Client: The target is a DUF2019 domain-containing protein from Bacteroidota: MTDPIQEYIRLACEHGECILNGDSKKGNKIHKALMKSINQIRKGTSETREAFYQLLNHNNDSVKIWTSTALLATLEREAVLALETIAQNNKDIFSLTASGTLDCWNKGILTHILDWRQSETAD

The starting nanobody is: EVQLLESGGGLVQPGGSLRLSCAASGRPISDQTMAWFRQAPGKERELVSEISFSDDTKYADSVKGRFTISRDNSKNTLYLQMNSLKPEDTAVYYCNALGPGEFYLMDYWGQGTLVTVSS

Here is the predicted structure of the unmutated complex.
Amino acid sequence: MTDPIQEYIRLACEHGECILNGDSKKGNKIHKALMKSINQIRKGTSETREAFYQLLNHNNDSVKIWTSTALLATLEREAVLALETIAQNNKDIFSLTASGTLDCWNKGILTHILDWRQSETAD
Amino acid sequence: EVQLLESGGGLVQPGGSLRLSCAASGRPISDQTMAWFRQAPGKERELVSEISFSDDTKYADSVKGRFTISRDNSKNTLYLQMNSLKPEDTAVYYCNALGPGEFYLMDYWGQGTLVTVSS
């Protein structure tokens, strides 16, 4: 029934609002749902994965952070650029999230991020 | 699963000190960037201090020299030592964790602890 890309976008936007409003209980539940949603998209059709890749250019910062983080091993150059752009905005929570993500990636502690190109699934 | 619980807030006179704690459960804080934010009534939430997973620290200009962020990984707890408190420090203080959950960074927030600095 629900388009998995549209559901992912809704969840990521809602997570971003929870961050801005300090609603940690709701935000943490949505985080869990986002992890499941990303895994579902990764295991979907190539068309669904390509639609997900295009979200690196989405205009919502939360969507961009979630998408770029998921794609760090798959589309590293593009994901890093997206995170760097957000990190330039110093002083808001999204810029902190983006710079923290980059720091973790550069230091090798994001060990569970998959290269989607090596994980052939539905196609 | 990850929960953050702030404590140590209260009423204090100007010039006083408080130590805030943020007890984390569900995941270790050792691989996370941790931060304190605050929100005064009618104001936007602002970053107070952060400590990276490699222990680099940063402070807002308004608190430099007065506040010290630290953590104890063995107790899975973040601290904010607040000295020389001023009325403008009155706010709800929030703990934030930013680090690799299962695969991805995620923001975890506590529910906040109120600090009131009143003469």
């Amino acid at each position: 029934m629900t388009d998995p890309i549209q559901e992912y976008i809704r969840l990521a936007c809602e997570h971003g609002e929870c961050i801005l409003n300090g609603d940690s209980k709701k935000g943490n539940k949505i985080h869990k749902a986002l992890m499941k949603s990303i895994n579902q998209i990764r295991k979907g059709t190539s068309e669904t994965r390509e639609a997900f890749y295009q979200l690196l250019n989405h205009n919502n910062d939360s969507v961009k952070i979630w998408t770029s983080t998921a794609l760090l091993a798959t589309l590293e150059r593009e994901a890093v650029l997206a995170l760097e752009t957000i990190a330039q905005n110093n002083k808001d929570i999204f810029s902190l999230t983006a710079s923290g993500t980059l720091d973790c990636w550069n230091k090798g502690i994001l060990t569970h991020i998959l290269d989607w190109r090596q994980s052939e699934t539905a196609d | 699963e990850v929960q953050l619980l702030e404590s140590g807030g209260g009423l204090v006179q100007p010039g006083g000190s408080l130590r805030l704690s943020c007890a984390a459960s569900g995941r270790p804080i050792s691989d996370q960037t941790m931060a304190w934010f605050r929100q005064a009534p009618g104001k936007e939430r602002e970053l107070v201090s952060e400590i990276s997973f490699s222990d680099d620290t940063k402070y807002a200009d308004s608190v430099k020299g007065r506040f010290t962020i630290s953590r104890d990984n063995s107790k899975n707890t973040l601290y904010l030592q607040m000295n020389s408190l001023k009325p403008e420090d009155t706010a709800v203080y929030y703990c934030n964790a930013l680090g690799p959950g299962e695969f991805y960074l995620m923001d975890y927030w506590g529910q906040g602890t109120l600090v009131t600095v009143s003469s």

Consultant: Every structure and binding outcome here comes from prediction, not measurement.

Client: Numbering each chain sequentially, what does E102G in the binder's CDR3 do?

Consultant: It is predicted to bind more weakly than the start. E102 only grazes target H112, yet with glycine no reliable pose emerges. Extra loop flexibility may be responsible, since so slight a contact explains little.

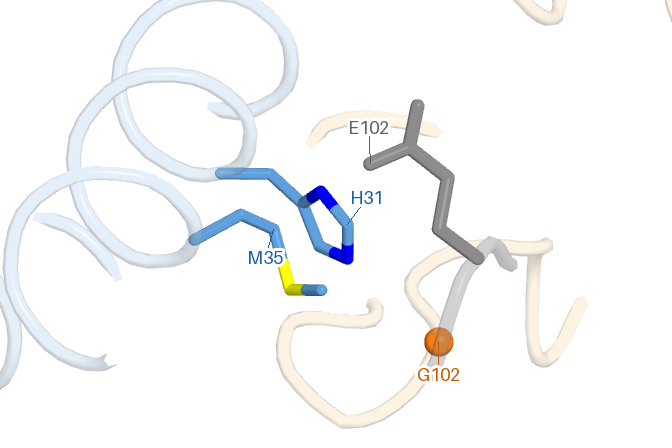
E102G laid onto the earlier pose near target H31 and M35, with the old side chain gray, the new residue orange and target residues blue. Each close-up shows one of several predicted models, with close polar atoms joined by dashes; the text counts only contacts that most of the models share.

Client: And E102G+F103M?

Consultant: Again, predicted binding is weaker. Binder F103 rests against target M35 and H112, while the variant cannot be placed with confidence. E102G does that alone, so methionine's effect is unclear.

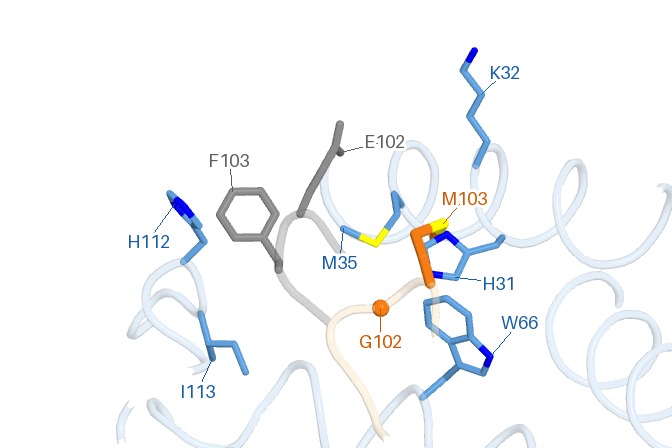
E102G+F103M laid onto the earlier pose, near target M35, W66 and H112.

Client: What about L105I, further along CDR3?

Consultant: Predicted binding is about unchanged, so the start stays. The residue trades packing on target T101 for a backbone hydrogen bond with H31, and binder Y104 loses target I38. These changes may cancel.

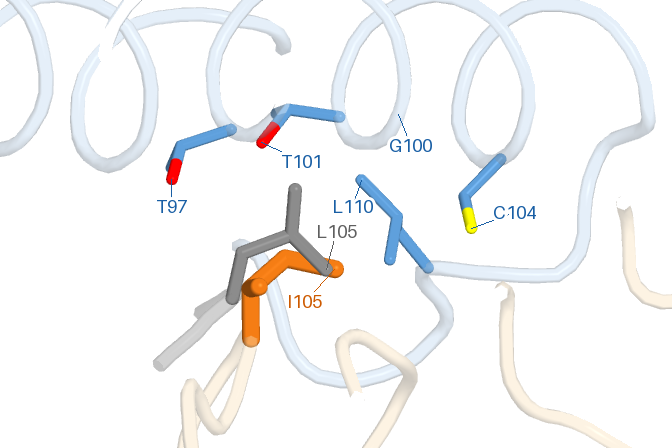
L105I beside target T97, T101 and C104.

Client: How does E102Y+F103L fare?

Consultant: It is expected to bind more weakly. The original pair touches target M35 and H112, but the replacements yield no trustworthy pose, so contacts cannot show which edit hurts.

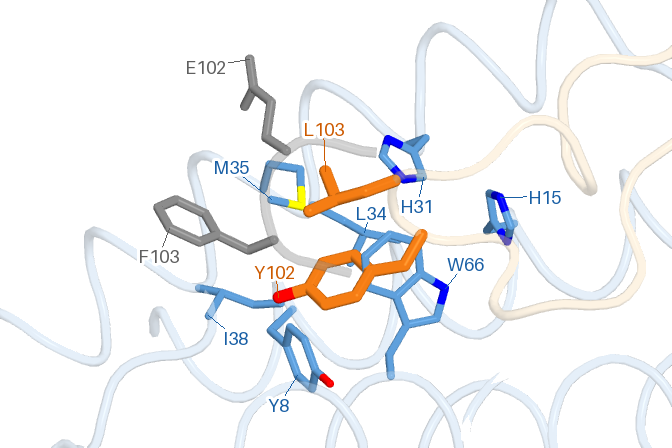
E102Y+F103L laid onto the earlier pose, near target H31, M35 and W66.

Client: What happens with M106E+D107H, also in CDR3?

Consultant: This pair is predicted to bind more tightly and becomes the best design so far. E106 keeps methionine's contact with target H31 and adds N28, a polar neighbor suited to glutamate. H107 retains aspartate's packing on target I19 and hydrogen bond to T97, and also reaches I93. The pose shifts, putting binder F103 in the largely hydrophobic target patch of M35, I38, W66, T69, A70 and I113, where binder Y104 starts out. Neither edit can be credited alone.

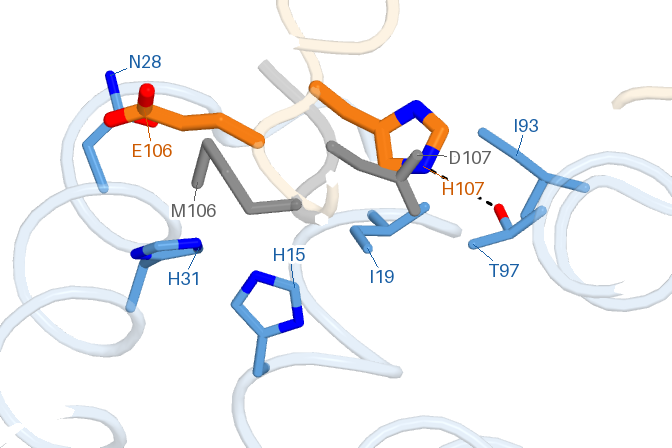
M106E+D107H with target I19, N28, H31, I93 and T97.

Client: Building on that, what does F103W do?

Consultant: Predicted binding tightens, and the edit is kept. Tryptophan touches the same target residues as phenylalanine, so its larger ring probably fills the patch better. Binder E102 also gains target H112, though framework W109 loses its backbone hydrogen bond to target S24.

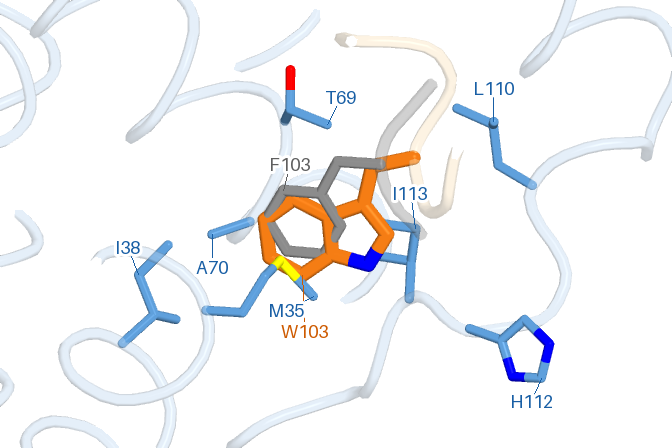
F103W among target M35, I38, T69, A70 and I113.

Client: How about S52R+H107F?

Consultant: It is modelled to bind more weakly than the best design so far. In CDR2, serine skims target D103, and arginine merely skims D103 and S99. F107 leaves target I93 and L96 for the region around H15, C18 and S24. Its ring cannot make histidine's hydrogen bond to target T97, a plausible cost despite the new packing.

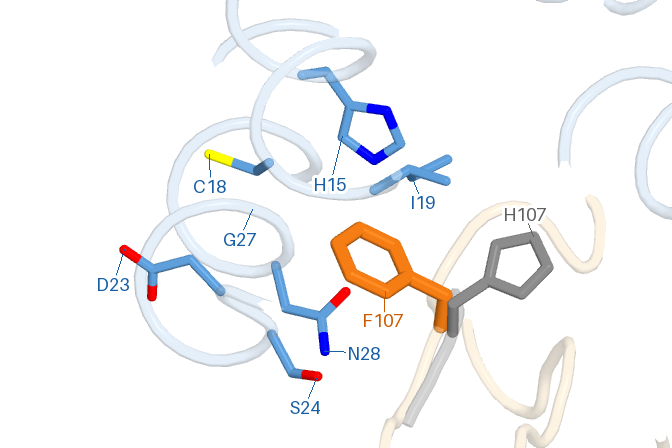
H107F near target H15, C18, I19 and S24.

Client: And the round with E50L+L105I?

Consultant: Weaker binding is predicted. CDR2 position 50 lies against target L96 either way. Position 105 moves from target W66 and T69 to T101 and C104, and binder F53 loses target I109. The contacts do not single out a cause.

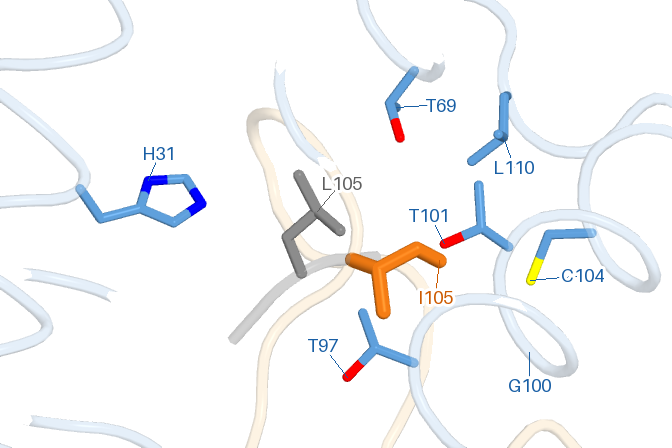
L105I with target T69, T101 and C104.

Client: What about L105I+Y108F?

Consultant: That variant is predicted to bind more weakly. I105 gives up target W66 and T69 for glancing contacts, and F108 loses tyrosine's light touch on target S24 and N28. The pose shifts and binder W103 loses target I38 and A70, suggesting a less well seated tryptophan.

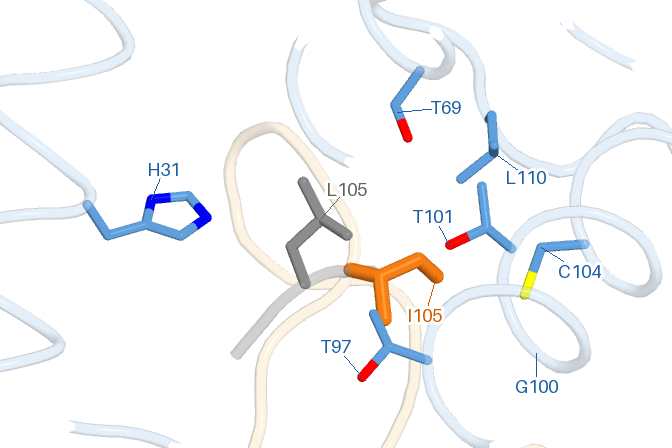
L105I near target H31, T69, T101 and L110.

Client: In CDR2, what comes of F53L+S54Y?

Consultant: The design is predicted to bind more tightly, and both edits carry forward. L53 holds target D103, C104 and K107, dropping only I109. Y54 replaces serine's hydrogen bond to target K107 with packing on D103 and K107. An aromatic ring can lie along lysine's hydrocarbon stem, which may help, although the edits are not tested separately.

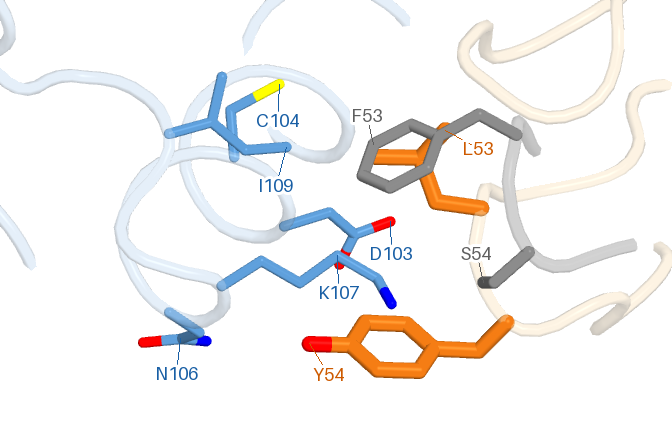
F53L+S54Y beside target D103, C104, K107 and I109.

Client: From there, L53R+H107Y?

Consultant: Predicted binding is far weaker. R53 abandons target D103, C104 and K107 for I109, perhaps repelled by the lysine. Y107 still hydrogen-bonds to target T97 and touches I19 and I93. That makes arginine the likelier culprit, though tyrosine's bulk could contribute.

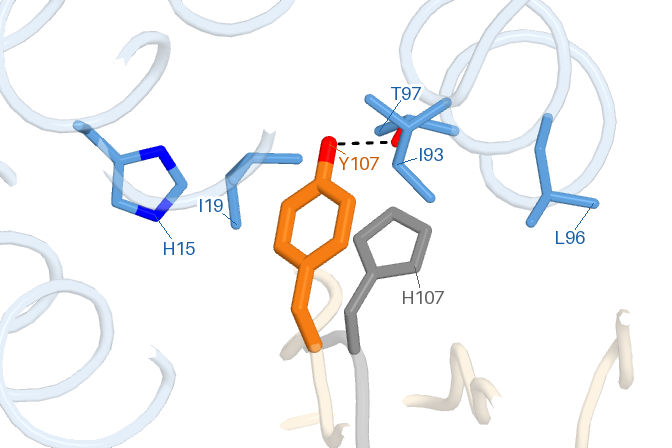
H107Y with target H15, I19, I93 and T97.

Client: What does Y54R+P100F give?

Consultant: A design expected to bind more weakly. R54 loses tyrosine's packing on target D103 and K107 and only brushes N106. In CDR3, F100 keeps proline's contacts with target C104 and I109 and adds L110. Losing the tyrosine, or proline's rigidity, may outweigh that gain.

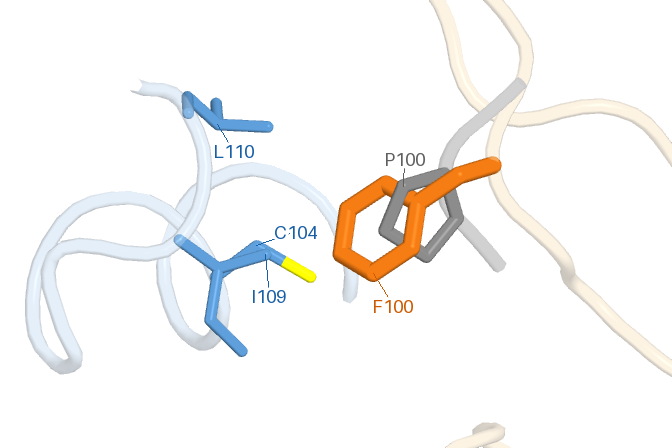
P100F against target C104, I109 and L110.

Client: And Y104L+L105W?

Consultant: Binding is computed to be weaker. Position 104 leaves target H31, keeps W66 and adds M35, T69 and I113. W105 forsakes target G100, T101 and C104 for I65, W66, T69, T97 and a backbone hydrogen bond with H31. Both may crowd the area binder W103 uses, while leucine's site is vacated.

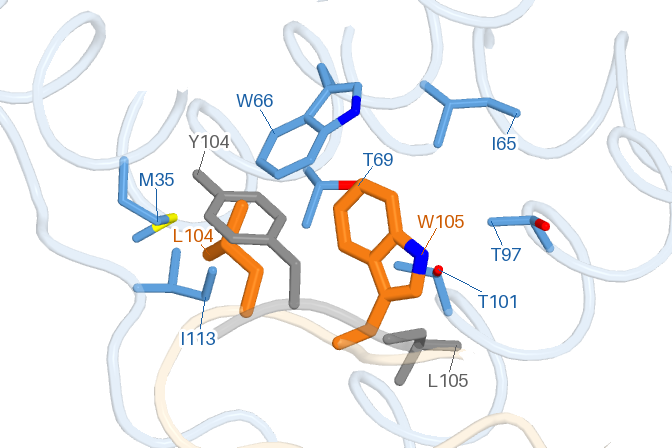
Y104L+L105W among target M35, I65, W66, T69 and T101.

Client: What if the ring is removed with Y104A?

Consultant: Predicted binding hardly changes, and Y104 stays. Alanine loses target H31 but still touches W66, while binder W103 picks up target W66 and T69. The neighboring tryptophan apparently compensates.

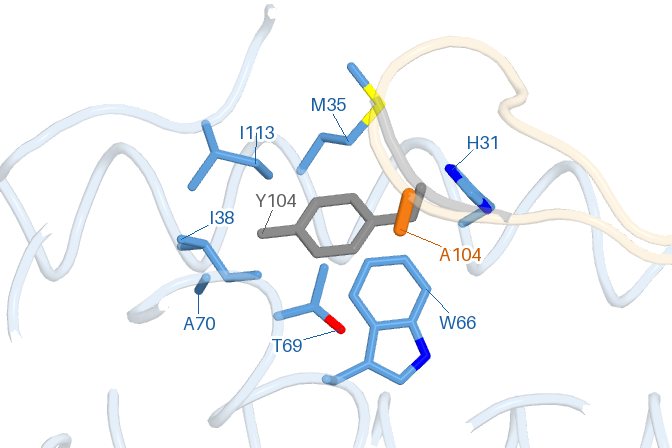
Y104A near target H31, W66 and T69.

Client: How does Y54L+Y104F compare?

Consultant: It is predicted to bind more weakly. L54 scarcely reaches target K107, and both it and binder L53 lose target D103. F104 moves off target H31 into the patch around M35 and W66. Since position 104 tolerates alanine, the loss of Y54 is the more probable cause.

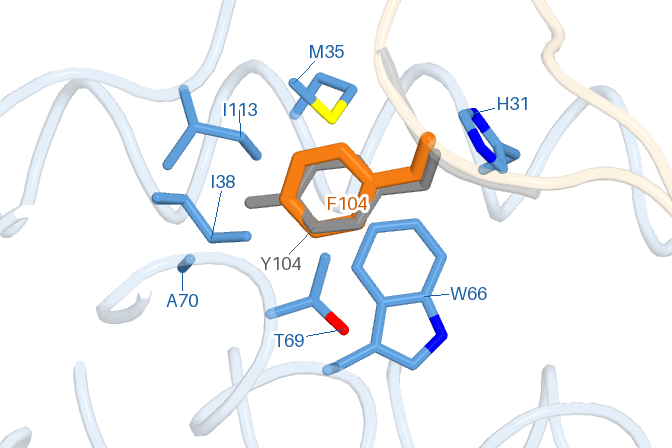
Y104F with target H31, M35, W66 and I113.

Client: What about L53E+W103Q?

Consultant: This one is predicted to bind far more weakly. E53 keeps target K107 but loses C104 and puts a negative charge beside D103. W103, here touching target M35, H112 and L114 and hydrogen-bonding to the H112 backbone, becomes a glutamine with no lasting contact. Repulsion and lost hydrophobic burial probably both matter.

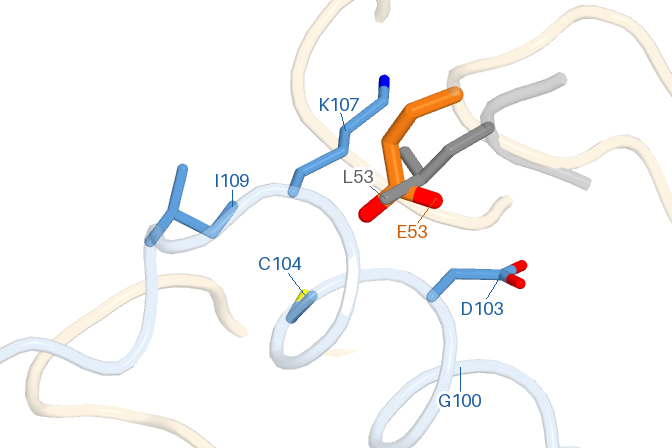
L53E beside target D103, C104 and K107.

Client: And K58D+G101I?

Consultant: It is predicted to bind far more tightly, and both edits are kept. In CDR2, K58 only grazes target A87, whereas D58 forms a salt bridge with target K91. In CDR3, I101 leans on target H31, where glycine has no stable contact. Binder E102 also gains a backbone-to-backbone hydrogen bond with target T111. Charge pairing and a firmer loop may each contribute.

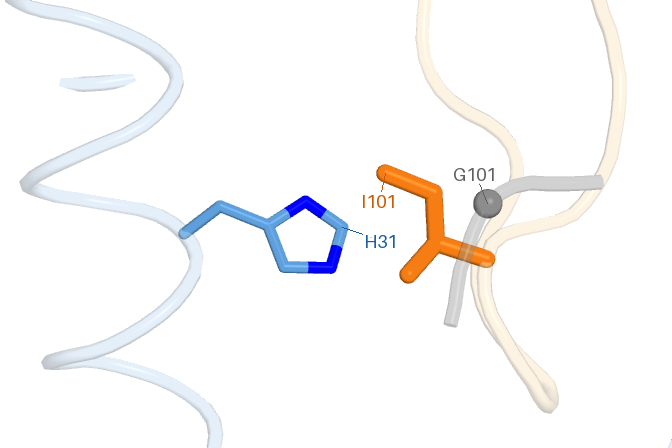
G101I next to target H31.

Client: Which design is best overall?

Consultant: The one carrying F53L+S54Y+K58D+G101I+F103W+M106E+D107H. It is predicted to bind far more tightly than the start, with a confidently modelled interface. Its sequence is: EVQLLESGGGLVQPGGSLRLSCAASGRPISDQTMAWFRQAPGKERELVSEISLYDDTDYADSVKGRFTISRDNSKNTLYLQMNSLKPEDTAVYYCNALGPIEWYLEHYWGQGTLVTVSS

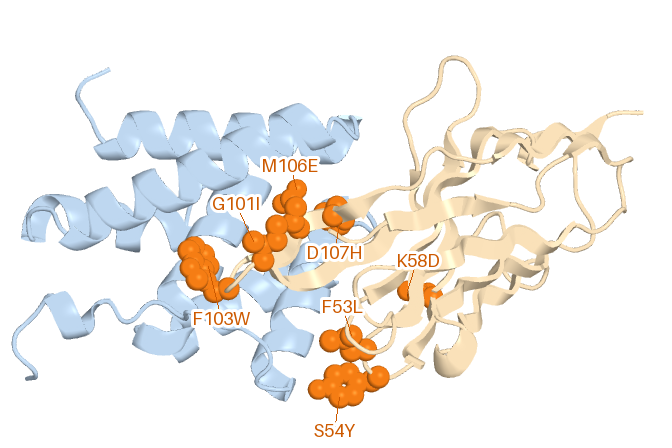
The whole final complex, with the target pale blue, the binder pale orange and side chains that differ from the start as orange spheres.

Client: So what does this target want from a binder?

Consultant: The predictions favor a large aromatic at CDR3 position 103, with tryptophan filling the target patch around M35, W66 and I113. Nearby they favor L105 against target G100, T101 and C104, I101 on target H31, and E106 hydrogen-bonding to target H15 and H31. H107 combines packing on target I19 and I93 with a hydrogen bond to T97. The ring at binder position 104 appears dispensable.

In CDR2, they favor hydrophobic L53 and aromatic Y54 against target D103 and K107, plus acidic D58 facing target K91. Framework F37 and W109 cover target I93.

They disfavor glycine at binder position 102, and designs with charges at 53, arginine or leucine at 54, glutamine at 103, or bulkier rings at 105 or 107. Most of these preferences come from paired edits, so they are less certain than those isolated by F103W, E102G and Y104A.